The target is a bacterial NlpC/P60 domain-containing protein.

Target sequence: MRLVEAARGYLDVKWRHMGRSRFGIDCVGLVLLAARDLGHLVEDVPEYVRGAHGYDVVREIAARTRPASLGALREDLIILFRESIYPCHCGILGAGPHGWTLVHAHAKSGKVVEDPYDFWAELATHAFALPDREG

Starting binder sequence: DDIEELLELLKKHGYPPIKIKPKTIIVRVRGYTVKIAIYGDRVYVRIRKEDSDDPIYFTGSLEDFKKIIQSQ

Co-folded model of the target and the binder:
């Protein structure tokens, strides 16, 4: 099962700050739960305030992943976005009938959605990949 | 096809585009930049005021979006 397929299992789950369950999930929580559904032993991140710690999100995701390139897109990349001054949002890259998609728990959308990636691409700042699972 | 129809509707209602891409129209209205993208039968809209970092989003059917434009 692919990371983005695990993430699609959370479509329509309501957005909730620091949410880590099907009763509410945020952008980091979606990545974390999707990774855990694939059997990755991924540590959660420290408590964060809404909208104020964009750099903390980058650092915490980077610590748990490998860097990847926005110039070489592929399914299952974890992509960070600057919706405001700092990168403060993330999602998982997928493939759809109209090109790349983004599966993300988006606060202003209110839930987990799958959007066209091209709509978000100009705001992308970083790409990361989960490391290979260790035996 | 749908992008051309939307373009003509926007121009007719006083929203001339400032940029056109295969699936995207960008319009500037009274200090707002409005990005409108069409994928399938759905529209994705980001509205950003030029002195704000807090965008507004709309997602819905292309038909509902056209009705919004036509109503004023």
């Amino acid at each position: 099962m692919r990371l983005v397929e695990a993430a699609r299992g959370y479509l329509d789950v309501k957005w909730r700050h620091m949410g880590r369950s099907r009763f509410g999930i945020d952008c980091v929580g979606l990545v974390l739960l999707a990774a855990r559904d694939l059997g990755h032993l991924v540590e959660d991140v420290p408590e964060y305030v809404r909208g104020a710690h964009g750099y903390d999100v980058v650092r915490e995701i980077a610590a748990r992943t490998r860097p990847a390139s926005l110039g070489a897109l592929r399914e299952d990349l974890i992509i960070l976005f600057r919706e405001s001054i700092y990168p403060c949002h993330c999602g998982i890259l997928g493939a759809g009938p109209h090109g790349w998609t983004l599966v993300h728990a988006h606060a202003k959308s209110g839930k987990v959605v799958e959007d066209p990636y091209d709509f978000w691409a100009e705001l992308a700042t970083h790409a990361f990949a989960l490391p290979d699972r260790e035996g | 096809d749908d992008i051309e129809e939307l373009l003509e509707l926007l121009k007719k209602h006083g929203y001339p585009p400032i940029k056109i891409k295969p699936k995207t129209i960008i319009v500037r209205v009274r200090g707002y930049t409005v990005k409108i993208a069409i994928y399938g039968d759905r529209v994705y809209v980001r509205i950003r005021k030029e002195d704000s970092d807090d965008p507004i989003y709309f997602t819905g059917s292309l038909e509902d979006f056209k009705k919004i434009i036509q109503s004023q």

All structures and outcomes here are computed from models of the binding interface; none is measured.

## Mutant 1: T59R

T59R improves predicted binding and becomes the working design. The binder's Thr59, on strand 5, has no stable contact with the target. Arg59 forms a salt bridge with target Asp115, hydrogen-bonds to Ser109 and rests against Val113. Its reach and positive charge probably explain the gain, which comes despite the loss of a salt bridge between binder Arg46 and target Glu122.

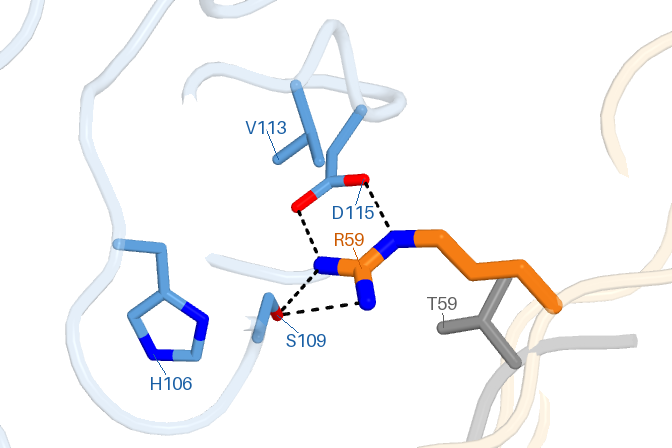
T59R, with the old side chain in gray, the new one in orange, and target His106, Ser109, Val113 and Asp115 in blue. In every panel, a dashed line is a polar contact in that particular model; the text follows the consensus of the predictions, so the two can differ.

## Mutant 2: R59E

With R59E, predicted affinity decreases. The binder gives up the arginine's contacts with target Ser109, Val113 and Asp115, and places a negative charge near Asp115 instead. Repulsion between the carboxylates likely adds to the cost of the missing salt bridge. Arg59 stays.

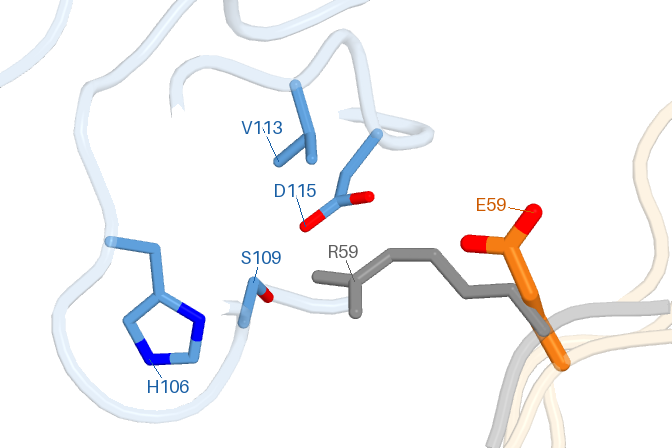
R59E beside target Ser109, Val113 and Asp115.

## Mutant 3: R48Q/D53S/D54G

R48Q/D53S/D54G ranks lower than the working design and is dropped. In a binder loop, Gly54 cannot replace the salt bridge from Asp54 to target Lys108, and Ser53 loses a glancing contact with target Ser84 and Ile85. Binder position 48 has no lasting target contact before or after. Hydrogen bonds from binder Lys35 and Tyr39 to the target backbone are also lost, so the cost may extend beyond the loop.

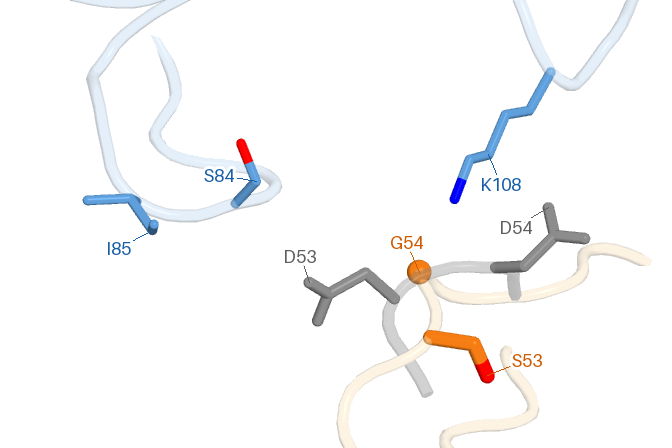
D53S and D54G with target Ser84, Ile85 and Lys108.

## Mutant 4: K23R/A37L/R59Q

K23R/A37L/R59Q is predicted to bind more weakly and is not kept. On binder strand 3, Leu37 reaches target Pro116 and Asp118 as well as Phe119, which alanine already touches. However, neutral Gln59 only grazes target Asp115, Arg23 loses the lysine's faint contacts, and binder Tyr39 loses part of its hold around target His98. Removing Arg59 is a plausible cause, though this mutant does not isolate it.

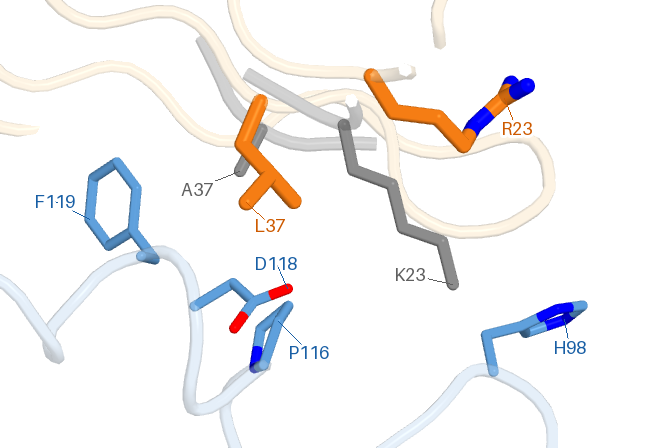
A37L and K23R with target His98, Pro116, Asp118 and Phe119.

## Mutant 5: Y39F

Y39F reduces predicted binding. The binder's Tyr39, on strand 3, lies against target Gly96, His98, Gly99, Thr101 and Pro116, and hydrogen-bonds to the backbone of the loop residues His98 and Gly99. Phenylalanine keeps most of the packing but loses those bonds and the Gly96 contact. Since the side chains differ only by a hydroxyl, that group appears to fasten the ring to the loop. Tyr39 is retained.

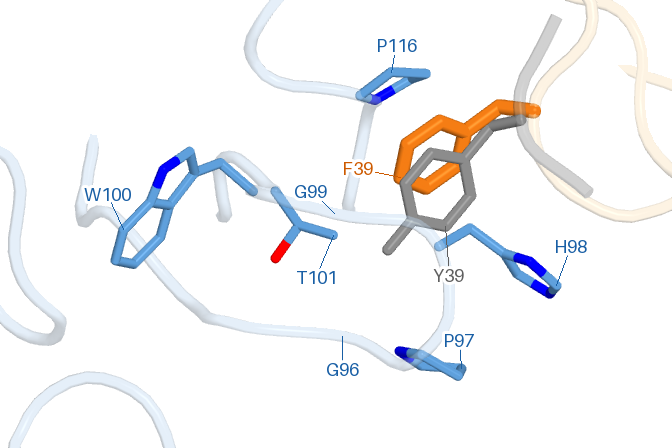
Y39F beside target Gly96, His98, Gly99, Thr101 and Pro116.

## Mutant 6: Y44K

Predicted affinity decreases sharply with Y44K, so Tyr44 stays. This binder residue, on strand 4, covers target Asp115, Pro116 and Phe119. Lysine still touches them, and even adds a salt bridge to Asp115 and a hydrogen bond to target Ser109. Meanwhile, binder Tyr39 loses contact with target His98, and binder Lys35 its bond to the backbone of target Asp118. The new polar contacts apparently cannot substitute for a broad, rigid aromatic ring.

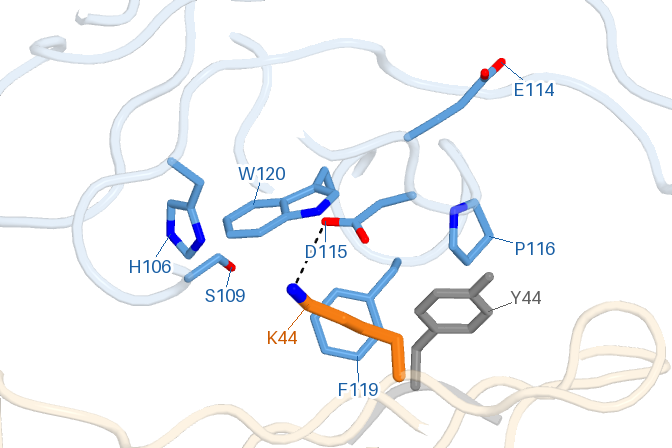
Y44K among target Ser109, Asp115, Pro116 and Phe119.

## Mutant 7: K35M/Y57L

K35M/Y57L leaves predicted binding essentially unchanged, and neither mutation is carried forward. Binder Met35 touches target Glu122 but lacks the lysine's salt bridge and its hydrogen bonds to the target backbone. Binder Leu57 keeps contact with target Lys108 and Trp120 while losing His106, Phe119 and a hydrogen bond to Glu83. New salt bridges, from binder Lys21 to target Asp118 and binder Arg46 to target Glu122, may offset these losses.

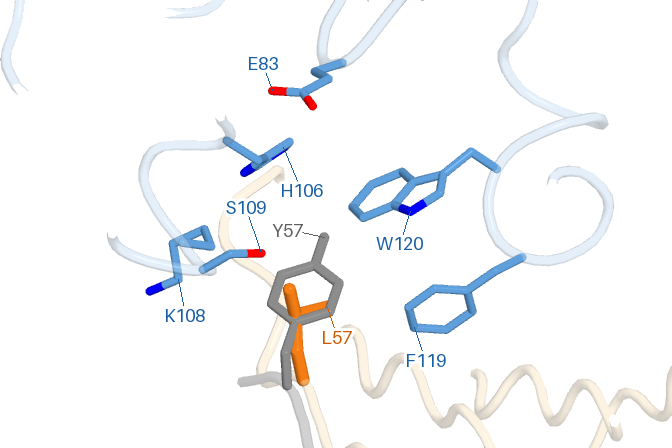
Y57L with target Glu83, His106, Lys108, Phe119 and Trp120.

## Mutant 8: T24V/Y57I

T24V/Y57I ranks higher and becomes the working design. Binder position 24 only brushes target Asp118, whether threonine or valine. Ile57 touches less than the tyrosine does, confining itself to target Phe119 and Trp120, whose rings suit a hydrophobic partner. Binder Arg46 gains packing against target Trp120 and a salt bridge to Glu122, and binder Lys21 pairs with target Asp118. These gains also appear in mutant 7, so they do not fully explain the improvement.

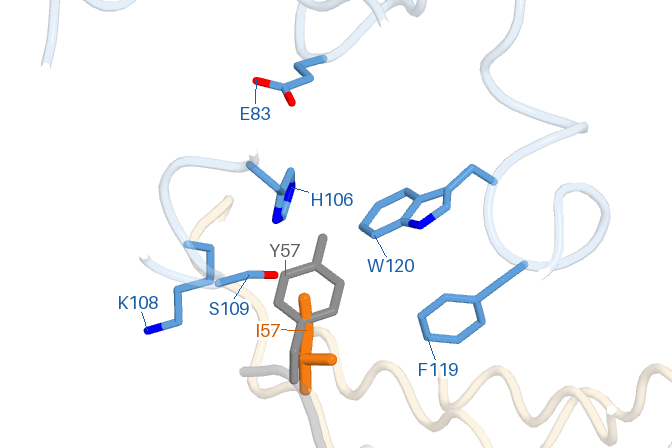
Y57I with target Glu83, His106, Lys108, Phe119 and Trp120.

## Mutant 9: K21L/Y39G/P55G

K21L/Y39G/P55G ranks far lower and is discarded. The complex cannot be modelled reliably, so its new contacts are unknown. The mutations remove the binder's charge facing target Asp118, its ring against the target's His98 loop, and a proline that skims target Lys108. Glycines in strands 3 and 5 may also loosen the binder's sheet, but the individual effects cannot be separated.

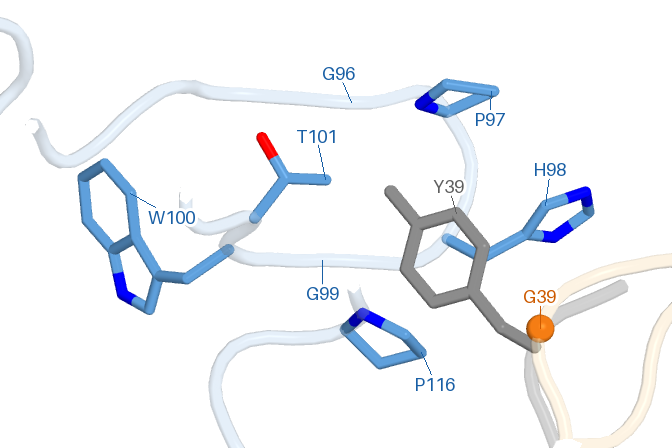
Y39G with target Gly96, His98, Gly99, Thr101 and Pro116.

## Mutant 10: I18V/P55E/I57Y

Predicted affinity increases with I18V/P55E/I57Y, and all three mutations enter the working design. Where proline makes only slight contact, binder Glu55 lies against target Lys108 and forms a salt bridge with it. The restored Tyr57 spans target His106, Lys108, Phe119 and Trp120, and the backbone of binder Asp53 gains a hydrogen bond to Lys108. Binder position 18 has no persistent target contact. Closer engagement of Lys108 plausibly outweighs the lost salt bridge between binder Lys21 and target Asp118, though no single mutation can be credited.

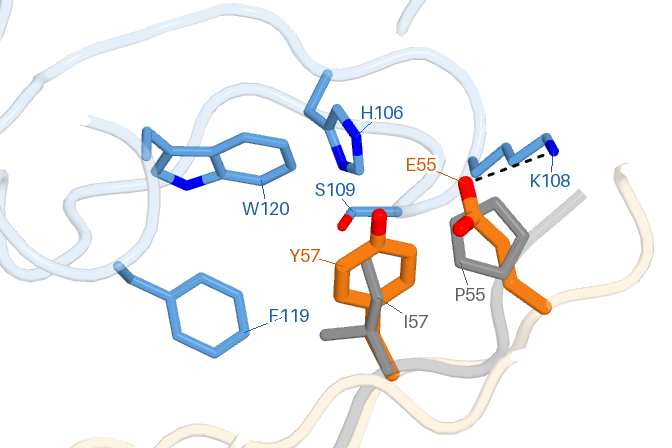
I57Y and P55E beside target His106, Lys108, Phe119 and Trp120.

## Mutant 11: Y39H

Y39H is predicted to bind much more weakly and is rejected. The smaller ring still meets target His98 and Pro116, but loses Gly96, Gly99, Thr101 and the hydrogen bonds to the loop backbone. Histidine can hydrogen-bond, yet is probably too short to stand in for the tyrosine hydroxyl. Binder Glu55 also loses its salt bridge to target Lys108.

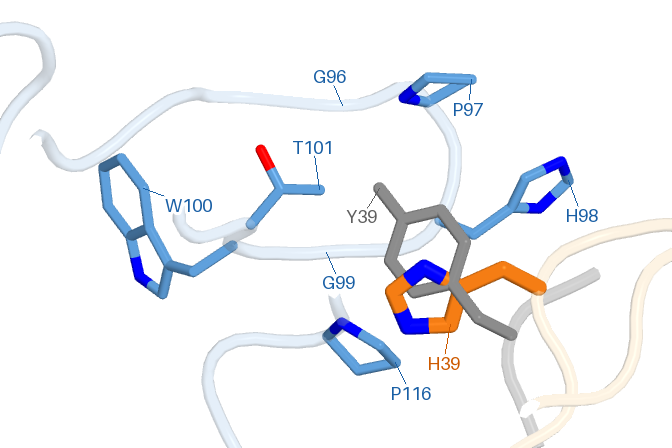
Y39H with target Gly96, His98, Gly99, Thr101 and Pro116.

## Mutant 12: V29G/F58L/R59H

Predicted binding is greatly reduced by V29G/F58L/R59H, and the working design stands. Binder His59, shorter than arginine and mostly neutral, keeps none of the contacts with target Ser109, Val113 and Asp115. Binder positions 29 and 58 make no consistent target contact, although shrinking them could disturb the fold. The salt bridge from binder Glu55 to target Lys108 disappears too.

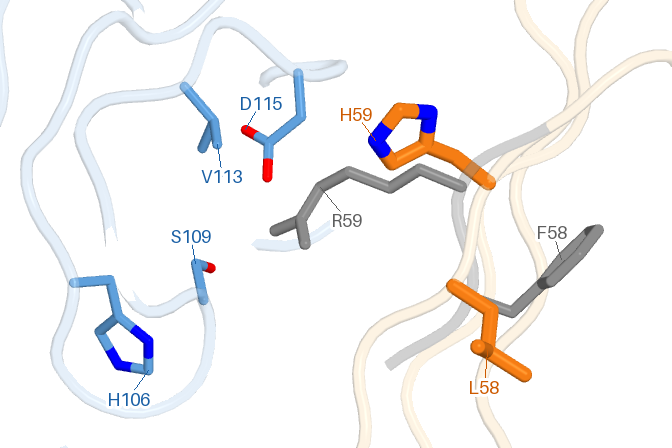
R59H and F58L with target Ser109, Val113 and Asp115.

## Mutant 13: G40H/Y57L

G40H/Y57L ranks much lower and is set aside. In a binder loop, His40 makes fuller contact with target His98 than glycine does, while neighbouring Tyr39 loses target Gly96. Binder Leu57 touches target Lys108 and Ser109 but leaves His106, Phe119 and Trp120, and binder Glu55 loses its salt bridge. Leucine is tolerated in mutant 7, so the drop may reflect His40 or the different sequence around Leu57.

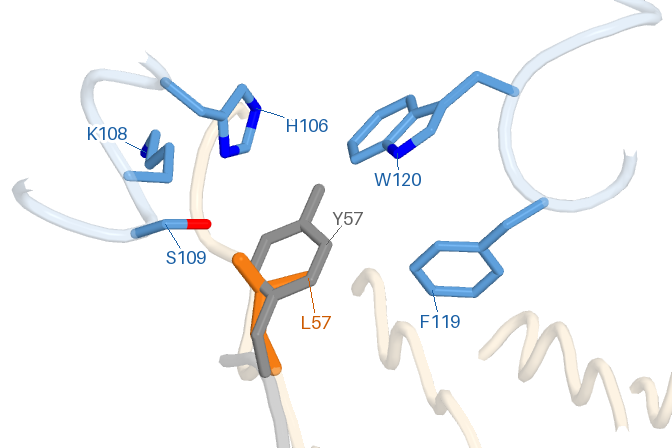
Y57L with target His106, Lys108, Ser109, Phe119 and Trp120.

## Mutant 14: K35L/A37I/Y39D

With K35L/A37I/Y39D, predicted affinity decreases steeply, and the mutations are dropped. Binder Asp39 hydrogen-bonds to target His98 but lacks the tyrosine's wider packing. Binder Leu35 still touches target Phe119, without the bond to its backbone or the salt bridge to Glu122. Binder Ile37 adds contact with target Pro116 and Asp118, which apparently does not compensate.

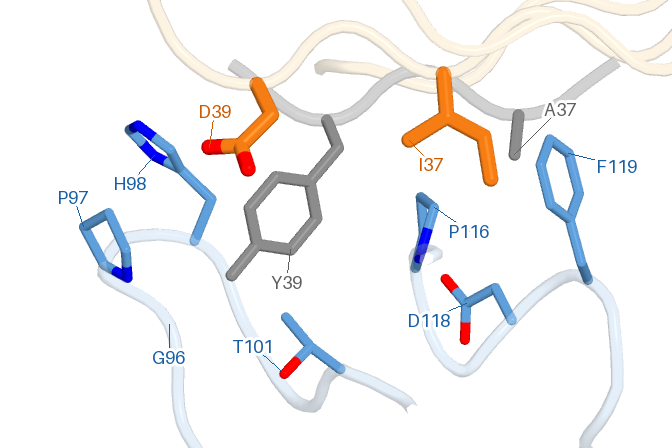
Y39D and A37I with target His98, Pro116, Asp118 and Phe119.

## Mutant 15: Y44E

Y44E ranks far lower, leaving the working design as it is. No dependable binding arrangement emerges for this mutant. A likely reason is that it removes the binder's ring from target Asp115, Pro116 and Phe119 and would bring a negative charge near Asp115. Together with Y44K, this suggests that neither charge replaces aromatic packing here.

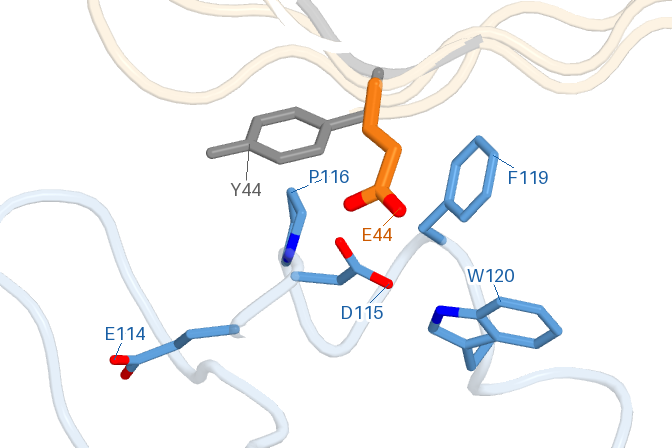
Y44E laid onto the working design's pose, with target Asp115, Pro116 and Phe119.

## Mutant 16: K21I

K21I strongly reduces predicted binding and is not adopted. On binder strand 1, Lys21 rests against target Asp118, whereas Ile21 only grazes target Glu122. Binder Lys23 gains a hydrogen bond to the backbone of target His98. Losing a positive charge near acidic residues may matter, but these modest contact changes do not explain so large an effect.

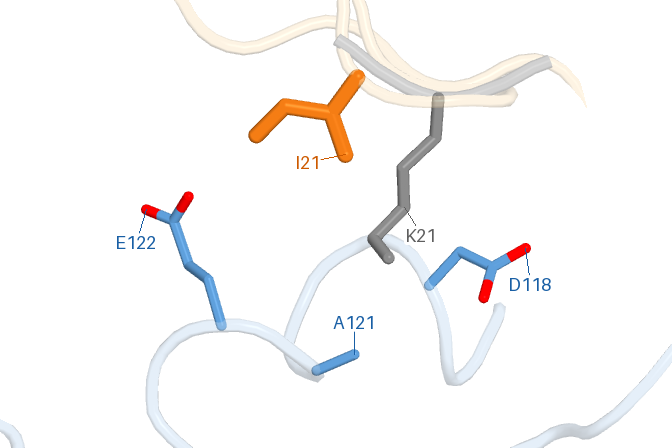
K21I with target Asp118, Ala121 and Glu122.

## The resulting design

The best design overall is mutant 10, which ranks far higher than the start and has a confidently predicted interface. Its net mutations are I18V/T24V/P55E/T59R, with position 57 back at tyrosine.

Final binder sequence: DDIEELLELLKKHGYPPVKIKPKVIIVRVRGYTVKIAIYGDRVYVRIRKEDSDDEIYFRGSLEDFKKIIQSQ

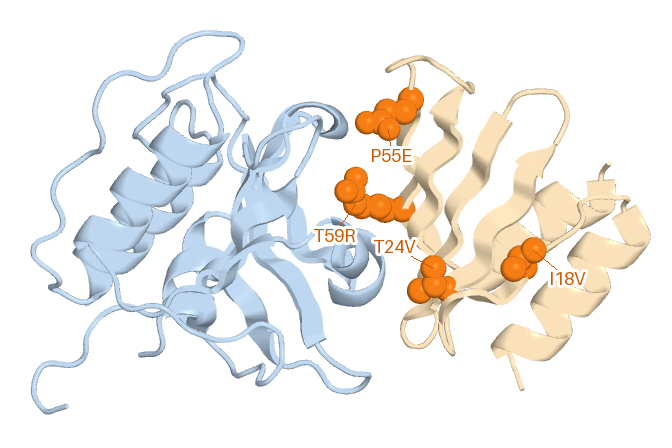
The final complex, with the target in pale blue, the binder in pale orange and the side chains that differ from the start as orange spheres.

## What this target wants

The predictions favor a binder sheet that presents aromatic rings alongside complementary charges. Binder Tyr39 supplies both a ring and a hydroxyl for the target's His98 loop, and Tyr44 covers target Asp115, Pro116 and Phe119. Binder Ala37 and Arg46 add packing against Phe119. Position 57 is more permissive: tyrosine and isoleucine each appear in improved designs, touching target Phe119 and Trp120.

Among charges, the best-supported pairing is binder Arg59 with target Asp115. The favored design also sets binder Glu55 against target Lys108, Lys21 against target Asp118, and Lys35 against target Glu122, though the evidence for Glu55 and Lys35 comes from combined mutations.

The predictions disfavor removing the hydroxyl or shrinking the ring at binder position 39, lysine or glutamate at 44, an acid at 59, and isoleucine at 21. An added salt bridge or extra packing is no assurance of better predicted binding when it costs one of these anchors.